The binder covers a patch of the Mth938-like domain-containing protein from Clostridia where a strand rich in aromatic side chains lies near a helix. The patch offers rings to pack against and polar groups for hydrogen bonding.

Target sequence: MVREVRYCFWGKLNVGGSVYDRDVVLMGDEVAPWPREKSHVVSTRDLERVLQYRPELLIFGTGFGERMEVPEEVQRTLTARGISTLVLPTQQACIHYNHHLGRRKVAACLHLFC

Starting minibinder, 81 residues: NELEEIADEFAENPVGFNISKKKMEALDKKYGVDVFKWLEKLADAESLSALDELEKEVKKLPPKARRAFLRVIRKRKKRLQ

Backbone model:
């Protein structure tokens, strides 16, 4: 069952009718908590589970204040593994996720705050 | 008026709905309710029957919120007829 994002608002995310109030990773029909070692900087350790999922496209939502940074070295690691990336404000990340859902193996790492 | 516009924007394109934290907090204070909770309820009410039930809930709200949400409900009932 395809689990699209129904809405994405500051501190609230609805995926497939379920509401989340914390940062998440979307992997097919799974929604999992996405804690990070550093609040606003992504590391490869933060991506272990999504890397095991092996998406074709990984979309990062940088927050509604766009404060989450995806360092260039992390993006290079993803490229080296054959994973395309999009780094977008979280609203746009959700729109793009829905567009690719059912067309490519897509995952999303979403920051729901600033 | 403002609430009616926001409710329409959310219902028409929920995933594209964009509102700042500051704006949402101002709406909550202005209307004395959790505005987003009611926007979600309005968007989920897709039948005349669901709108009738929601109307009963809205009638219990503070007057400013009640008036604004009843206008949204009435407008949507007419579109479904």
């Amino acid at each position: 069952m395809v689990r699209e994002v129904r809405y994405c608002f500051w501190g609230k995310l609805n995926v497939g009718g379920s509401v989340y109030d914390r940062d998440v990773v979307l992997m097919g029909d799974e929604v999992a908590p996405w804690p990070r070692e550093k609040s606003h900087v992504v590391s490869t350790r933060d991506l272990e589970r999504v890397l095991q999922y092996r998406p074709e496209l990984l979309i990062f939502g940088t927050g509604f204040g766009e404060r989450m940074e995806v360092p260039e070295e992390v993006q290079r690691t993803l490229t080296a593994r054959g994973i395309s990336t999009l780094v977008l404000p979280t609203q746009q990340a959700c729109i793009h996720y829905n567009h690719h859902l059912g067309r490519r193996k897509v995952a999303a790492c979403l920051h729901l705050f600033c | 008026n403002e609430l009616e516009e926001i409710a329409d924007e959310f219902a028409e394109n929920p995933v594209g709905f964009n509102i700042s934290k500051k704006k949402m907090e101002a709406l909550d204070k202005k209307y004395g309710v959790d505005v987003f909770k009611w926007l979600e309820k309005l968007a989920d009410a897709e039948s005349l029957s669901a709108l009738d039930e929601l109307e009963k809930e809205v009638k219990k709200l503070p007057p400013k919120a009640r008036r604004a949400f009843l206008r949204v409900i009435r407008k949507r009932k007419k579109r479904l007829q």

At the outset, the binder's first helix sets Phe10 against target Tyr7. In the following loop, binder Val15 rests on target Val5 and makes backbone hydrogen bonds to target Arg6 and Gln91. Binder Ile19 and Met24 meet target Phe9, binder Lys21 lies against target Trp10, and the binder's third helix contributes Phe36 and Glu40. All structures and binding effects here are computed, not measured.

Problem: Does the I19L variant weaken or strengthen the binder's predicted association with the target?

Solution: It does neither. Binder Ile19 leans on target Phe9 from the loop, and leucine does the same. The two side chains are equally large and similarly hydrophobic, which probably makes them interchangeable here. The starting design remains the running best.

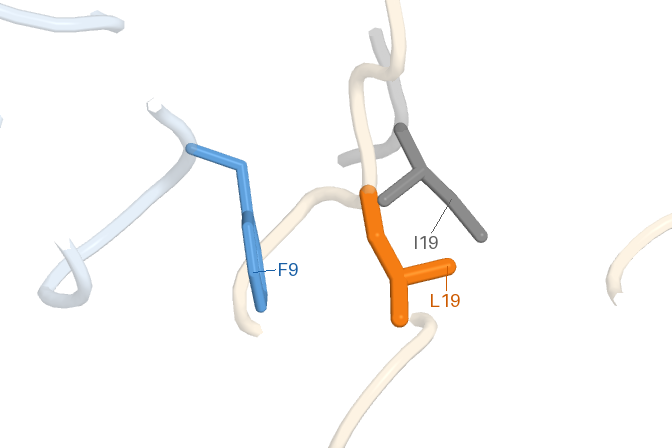
I19L beside target Phe9, with the old side chain in gray, the new one in orange and the target in blue. The close-ups each come from a single predicted structure, whose polar contacts are dashed; the text follows the consensus of the predictions, so the two can differ.

Problem: Is it correct to say that V15A+G16D+M24R+F36M outperforms the running best in modelled binding?

Solution: No, it underperforms and is set aside. Beforehand, binder Val15 rests on target Val5, binder Gly16 grazes target Gln91 and Ile95, and binder Met24 and Phe36 both touch target Phe9. The variant cannot be placed reliably on the target. New charges beside nonpolar surface may be costly, but no single mutation can be blamed.

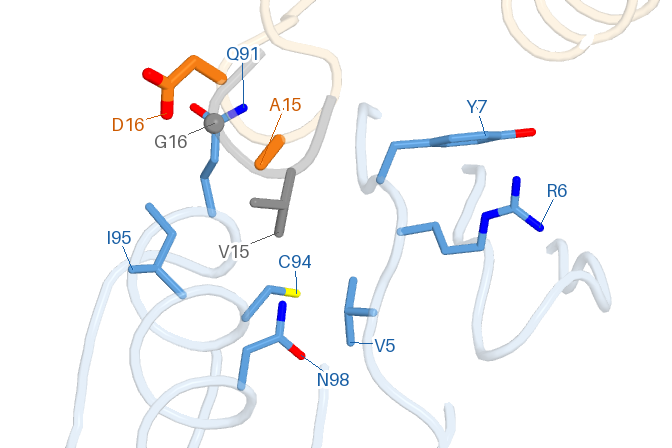
V15A and G16D near target Val5, Arg6, Gln91 and Ile95.

Problem: Can F36A be regarded as beneficial for predicted engagement of the target?

Solution: Yes, it is beneficial, and it is carried forward. Binder Phe36 spans target Tyr7, Phe9 and Lys12, whereas alanine touches only Phe9. Elsewhere, binder Phe10 now reaches target Phe9, and binder Pro14 settles on target Tyr7 and forms a backbone hydrogen bond with target Cys8. Lost are the hydrogen bonds from binder Val15 to target Arg6 and from binder Glu40 to target Tyr7, along with binder Ile19's contact with target Phe9. The bulky ring may have kept the binder from a better fit along the strand.

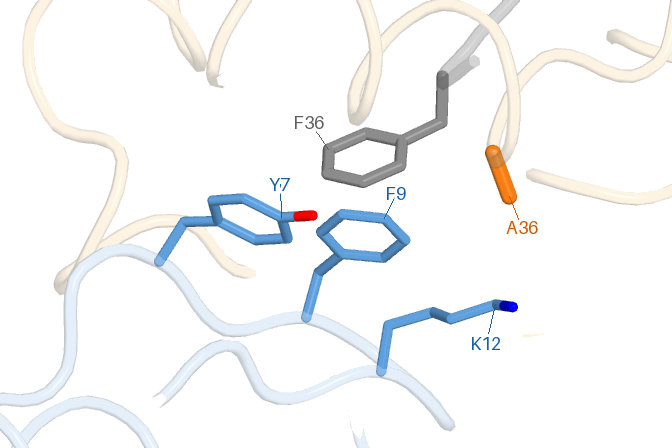
F36A facing target Tyr7, Phe9 and Lys12.

Problem: How would F17L change the binder's modelled engagement with the target?

Solution: It leaves engagement about the same, so Phe17 stays. This binder loop residue lies against target Phe9, while leucine only brushes target Cys8, Phe9, Phe64 and Gln91. Packing also lapses between binder Val15 and target Arg6, and between binder Asn18 and target Phe64. Apparently the ring is dispensable when a smaller nonpolar group replaces it.

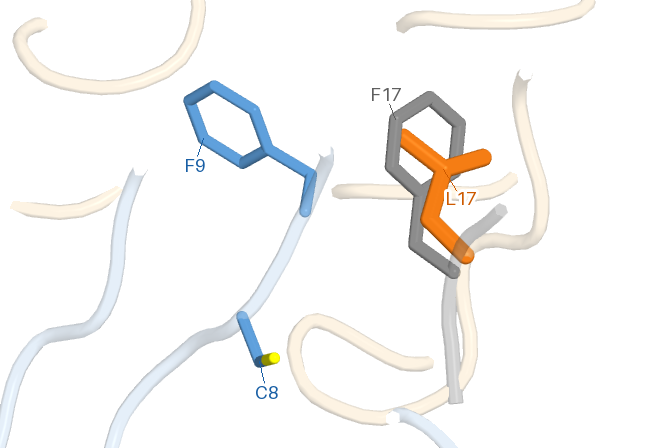
F17L next to target Cys8 and Phe9.

Problem: Is it true that F17Y would leave predicted binding unaffected?

Solution: No, predicted binding drops sharply, and the running best stands. Where binder Phe17 had a defined place against target Phe9, the tyrosine variant has no dependable binding arrangement. Tyrosine adds only a hydroxyl, which may be crowded or buried without a hydrogen-bond partner. Leucine would face neither difficulty.

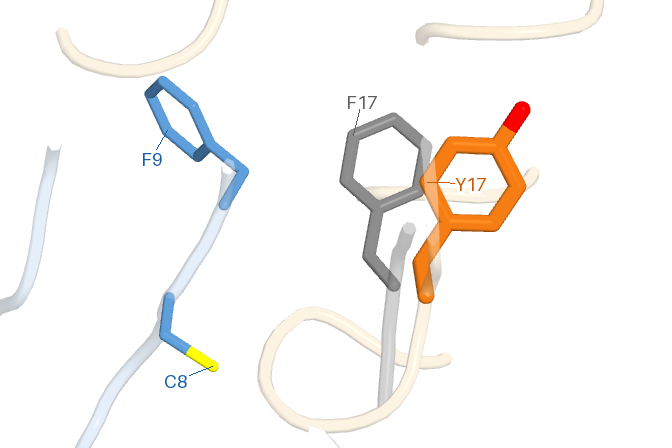
F17Y next to target Cys8 and Phe9.

Problem: Is the effect of F17D+A36V+E40V+E46Q on computed affinity positive, negative, or null?

Solution: Strongly negative, and nothing is kept. In the running best, binder Phe17 and Ala36 touch target Phe9, while binder Glu40 and Glu46 form salt bridges with target Lys12 and Arg6, respectively. The variant, which finds no convincing fit, removes both of those acidic groups and puts a new one beside an aromatic ring. Any of this could hurt, as could the added bulk of binder Val36.

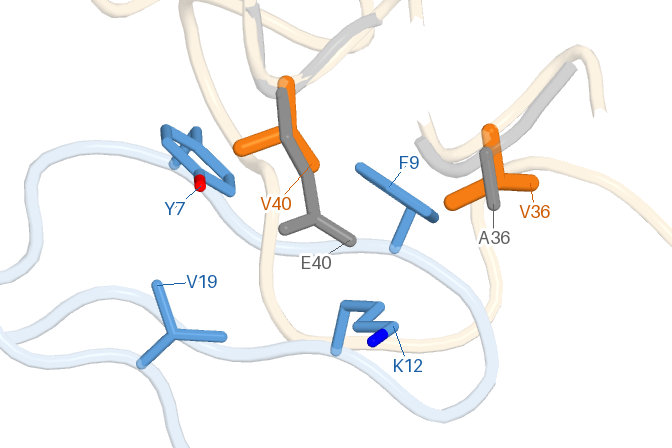
E40V and A36V laid onto the earlier design's pose, near target Tyr7, Phe9 and Lys12.

Problem: Does the A36M variant weaken or strengthen the predicted association?

Solution: It weakens it greatly, so alanine stays. Binder Ala36 sits against target Phe9, but with methionine the complex becomes uncertain. Since alanine also beats phenylalanine, the favored fit probably leaves little room here. Size is unlikely to be the whole story, because the larger phenylalanine does allow a defined complex.

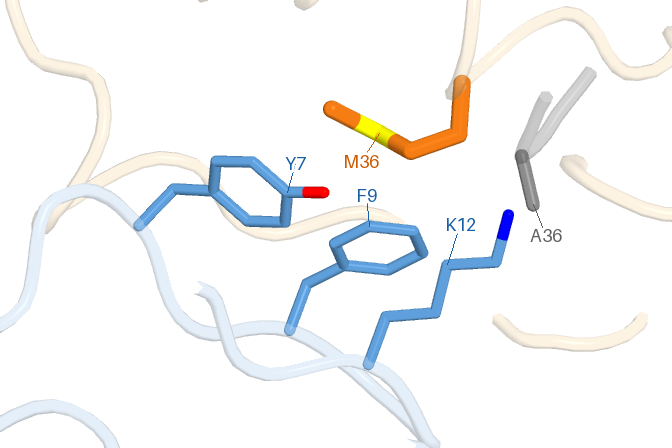
A36M facing target Tyr7, Phe9 and Lys12.

Problem: Is it correct to say that V15I outperforms the running best in predicted binding?

Solution: No, it underperforms, and valine is retained. Binder Val15 nestles between Val5 and Arg6 on one side of the target patch and Cys94 and Ile95 on its helix. No trustworthy placement emerges with isoleucine, whose extra carbon may overfill a snug hollow.

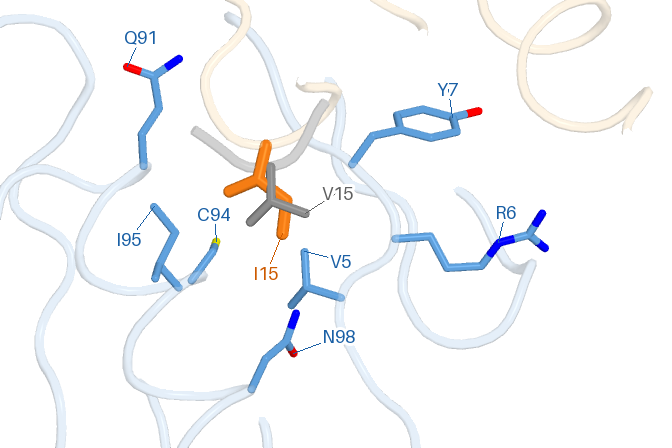
V15I among target Val5, Arg6, Cys94 and Ile95.

Problem: Can F10H+V15N+F17W+A43S be regarded as beneficial for modelled engagement?

Solution: No, it is highly detrimental and is dropped. Binder Phe10, Phe17 and Ala43 together cover target Tyr7 and Phe9, and binder Val15 fills its hollow. The variant makes three of these positions more polar and enlarges the other, and its contacts cannot be assigned reliably. Disrupted hydrophobic packing is a plausible cause, though the trial does not separate the mutations.

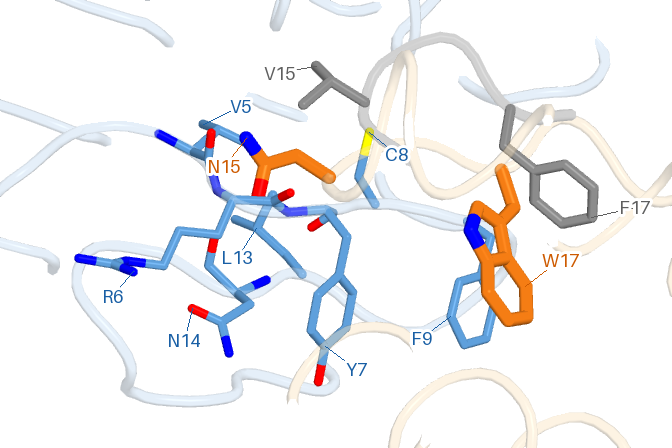
V15N and F17W laid onto the earlier design's pose, near target Val5, Arg6, Tyr7 and Phe9.

Problem: How would V15A+F17K+K21P+D44N change the binder's predicted engagement?

Solution: It weakens engagement severely, leaving the running best in place. Before the change, binder Val15 occupies the hollow, binder Phe17 and Lys21 lie on target Phe9 and Trp10, and binder Asp44 hardly reaches the target. Afterward there is no well-defined complex. An underfilled hollow, a charge beside target Phe9 and a proline in the binder's second helix could each contribute.

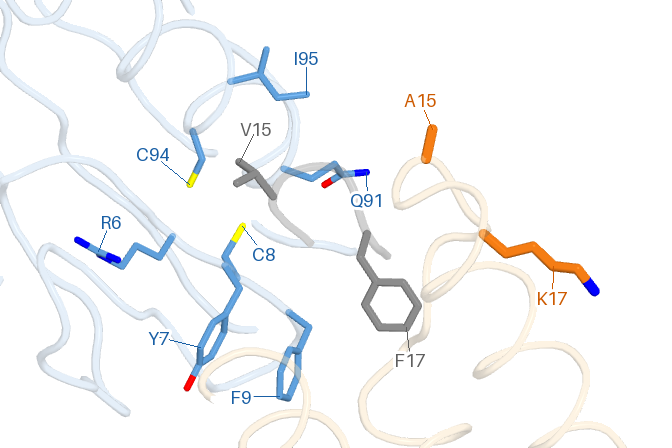
V15A and F17K laid onto the earlier design's pose, near target Arg6, Phe9, Cys94 and Ile95.

Problem: Is it true that E40F would leave computed binding unaffected?

Solution: No, computed binding drops, so glutamate stays. From the third helix, binder Glu40 lies against target Tyr7 and Lys12 and pairs with the lysine's positive charge. Phenylalanine cannot form that salt bridge, and the variant has no clear seat on the target. Despite its aromatic neighbor, this position seems to prefer a complementary charge to another ring.

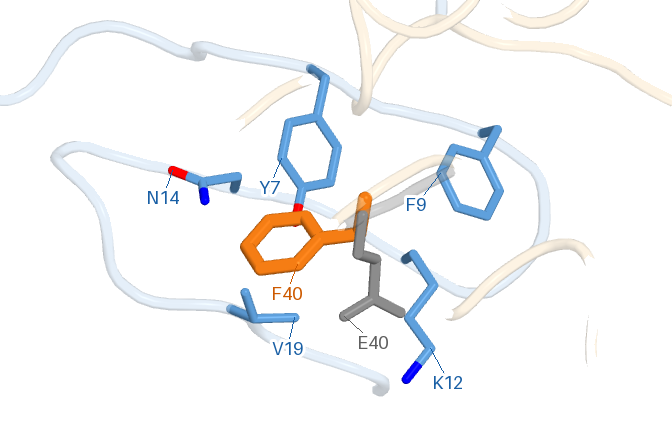
E40F laid onto the earlier design's pose, near target Tyr7, Phe9 and Lys12.

Problem: Is the effect of D44E on predicted affinity positive, negative, or null?

Solution: Positive, and D44E joins F36A in the running best. Binder Asp44, on the third helix, only skims target Tyr7 and Asn14. Glutamate both packs against that tyrosine and hydrogen-bonds to it. The charge is the same, so the gain probably comes from the reach of one extra methylene group.

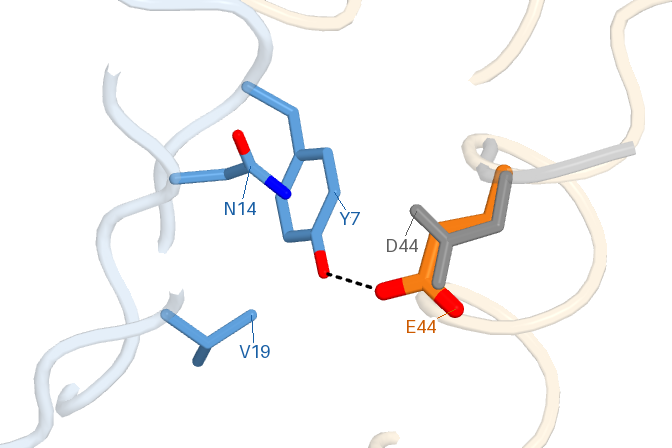
D44E near target Tyr7, Asn14 and Val19.

Problem: Does the A11S variant weaken or strengthen the modelled association?

Solution: It strengthens it, and A11S is carried forward. Position 11 lies in the binder's first helix, where neither alanine nor serine makes a lasting contact with the target. The contacts do not explain this gain.

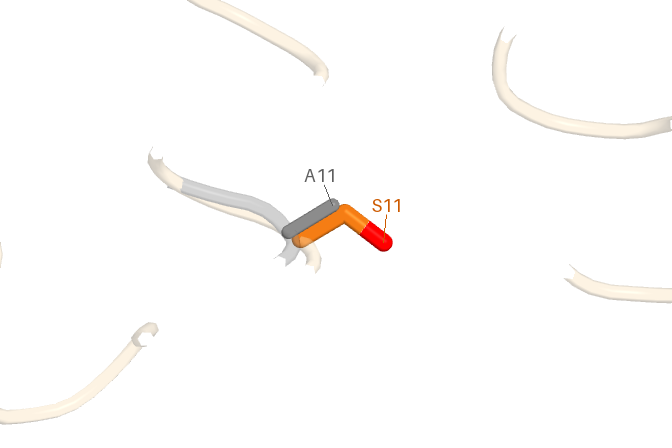
A11S, with no target residue close enough to be drawn.

Problem: Is it correct to say that F17M+I19L+K23L+L39I outperforms the running best in predicted binding?

Solution: Yes, it does, and all four mutations are kept. Binder Ile19 only grazes target Trp10, but Leu19 makes a backbone hydrogen bond with it and rests on target Phe9. Binder Met17 gives up its predecessor's packing on Phe9 for light contact with target Cys8, Phe64 and Gln91. Binder Ile39 touches target Phe9 as leucine did, and binder position 23 still has no persistent contact.

Around them, binder Lys21 gains target Cys114, binder Met24 gains target Trp10, and binder Glu44 adds a hydrogen bond to target Asn14. Binder Asn18 and Ala36 lose their packing on target Phe64 and Phe9, respectively. The loop appears to settle differently, but I19L alone made no difference in the starting design, so the credit belongs to the combination.

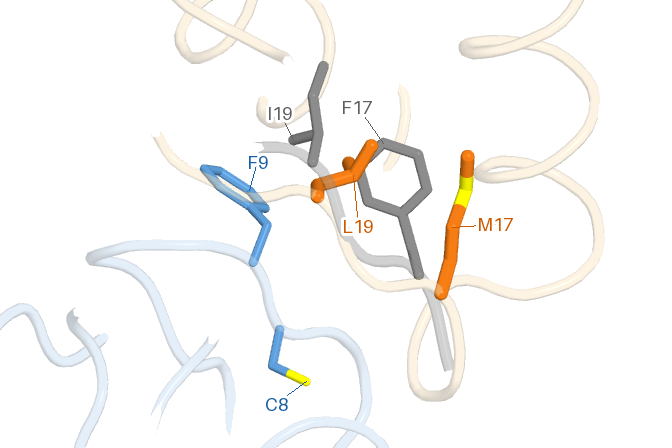
F17M and I19L beside target Cys8 and Phe9.

Problem: Can V15I, made in this new running best, be regarded as beneficial for predicted engagement?

Solution: No, it is detrimental, and valine stays. Binder Ile15 touches the same target residues as valine: Val5, Arg6, Cys94 and Ile95. Those contacts alone do not explain the loss, but a setback in two different backgrounds supports the inference that the hollow fits valine more comfortably.

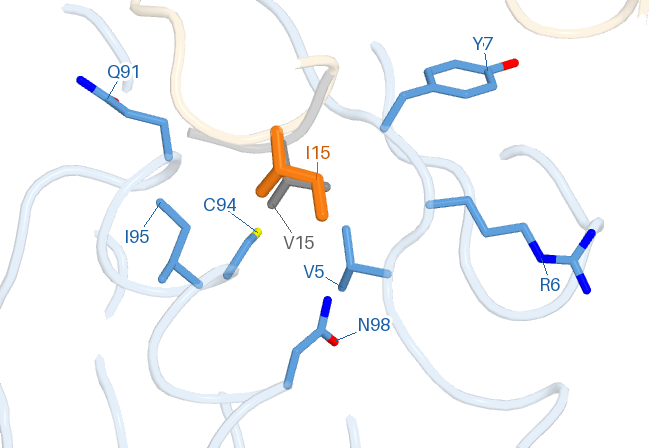
V15I among target Val5, Arg6, Cys94 and Ile95.

Problem: How would V15T+K21R+M24W+A43S change the binder's computed engagement?

Solution: It weakens engagement greatly and is not adopted. In the running best, binder Val15 fills the hollow, binder Lys21 and Met24 both meet target Trp10, and binder Ala43 touches target Tyr7. The variant's position on the target is unresolved. Hydroxyls at two nonpolar contacts and larger side chains near target Trp10 are all possible causes.

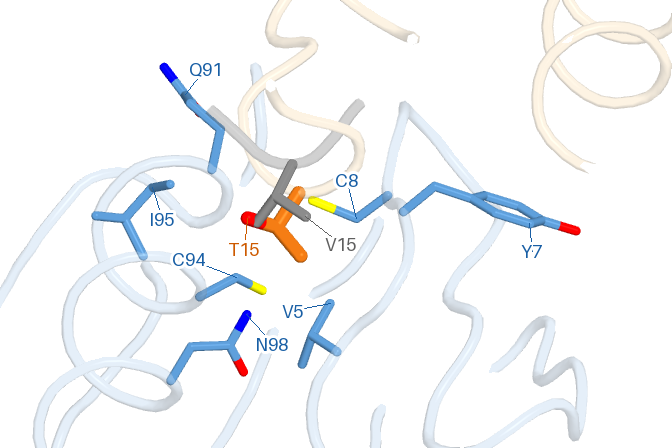
V15T laid onto the earlier design's pose, near target Val5, Cys94 and Ile95.

The best design overall carries A11S+F17M+I19L+K23L+F36A+L39I+D44E. It is predicted to bind far better than the start, and its interface is modelled with confidence.

Final sequence: NELEEIADEFSENPVGMNLSKKLMEALDKKYGVDVAKWIEKLAEAESLSALDELEKEVKKLPPKARRAFLRVIRKRKKRLQ

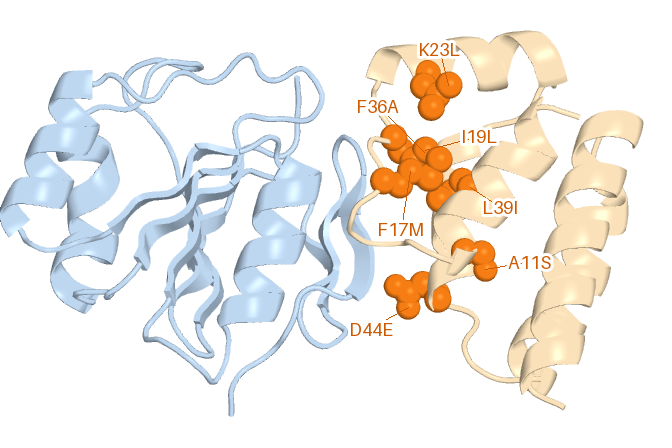
The whole final complex, with the target in pale blue, the binder in pale orange and the side chains that differ from the start as orange spheres.

What, then, does this target want? The predictions favor a nonpolar cover over its Tyr7, Phe9 and Trp10, supplied by binder Phe10, Pro14, Leu19, Met24, Ile39 and Ala43, with binder Lys21 alongside the tryptophan. Binder Pro14 and Leu19 also tie the loop to the backbone of target Cys8 and Trp10. On the binder's third helix, the predictions favor glutamate at position 40 to pair with target Lys12, and at 44 to reach target Tyr7 and Asn14.

Within the binder, they also favor valine at 15, a small alanine at 36, a nonpolar residue such as phenylalanine, leucine or methionine at 17, and, for reasons unclear, serine at 11. The clearest things to avoid are extra bulk at 15 or 36, tyrosine at 17 and phenylalanine in place of Glu40. Polar or charged groups in the nonpolar cover also look unfavorable, though that evidence comes mostly from mutations tried together.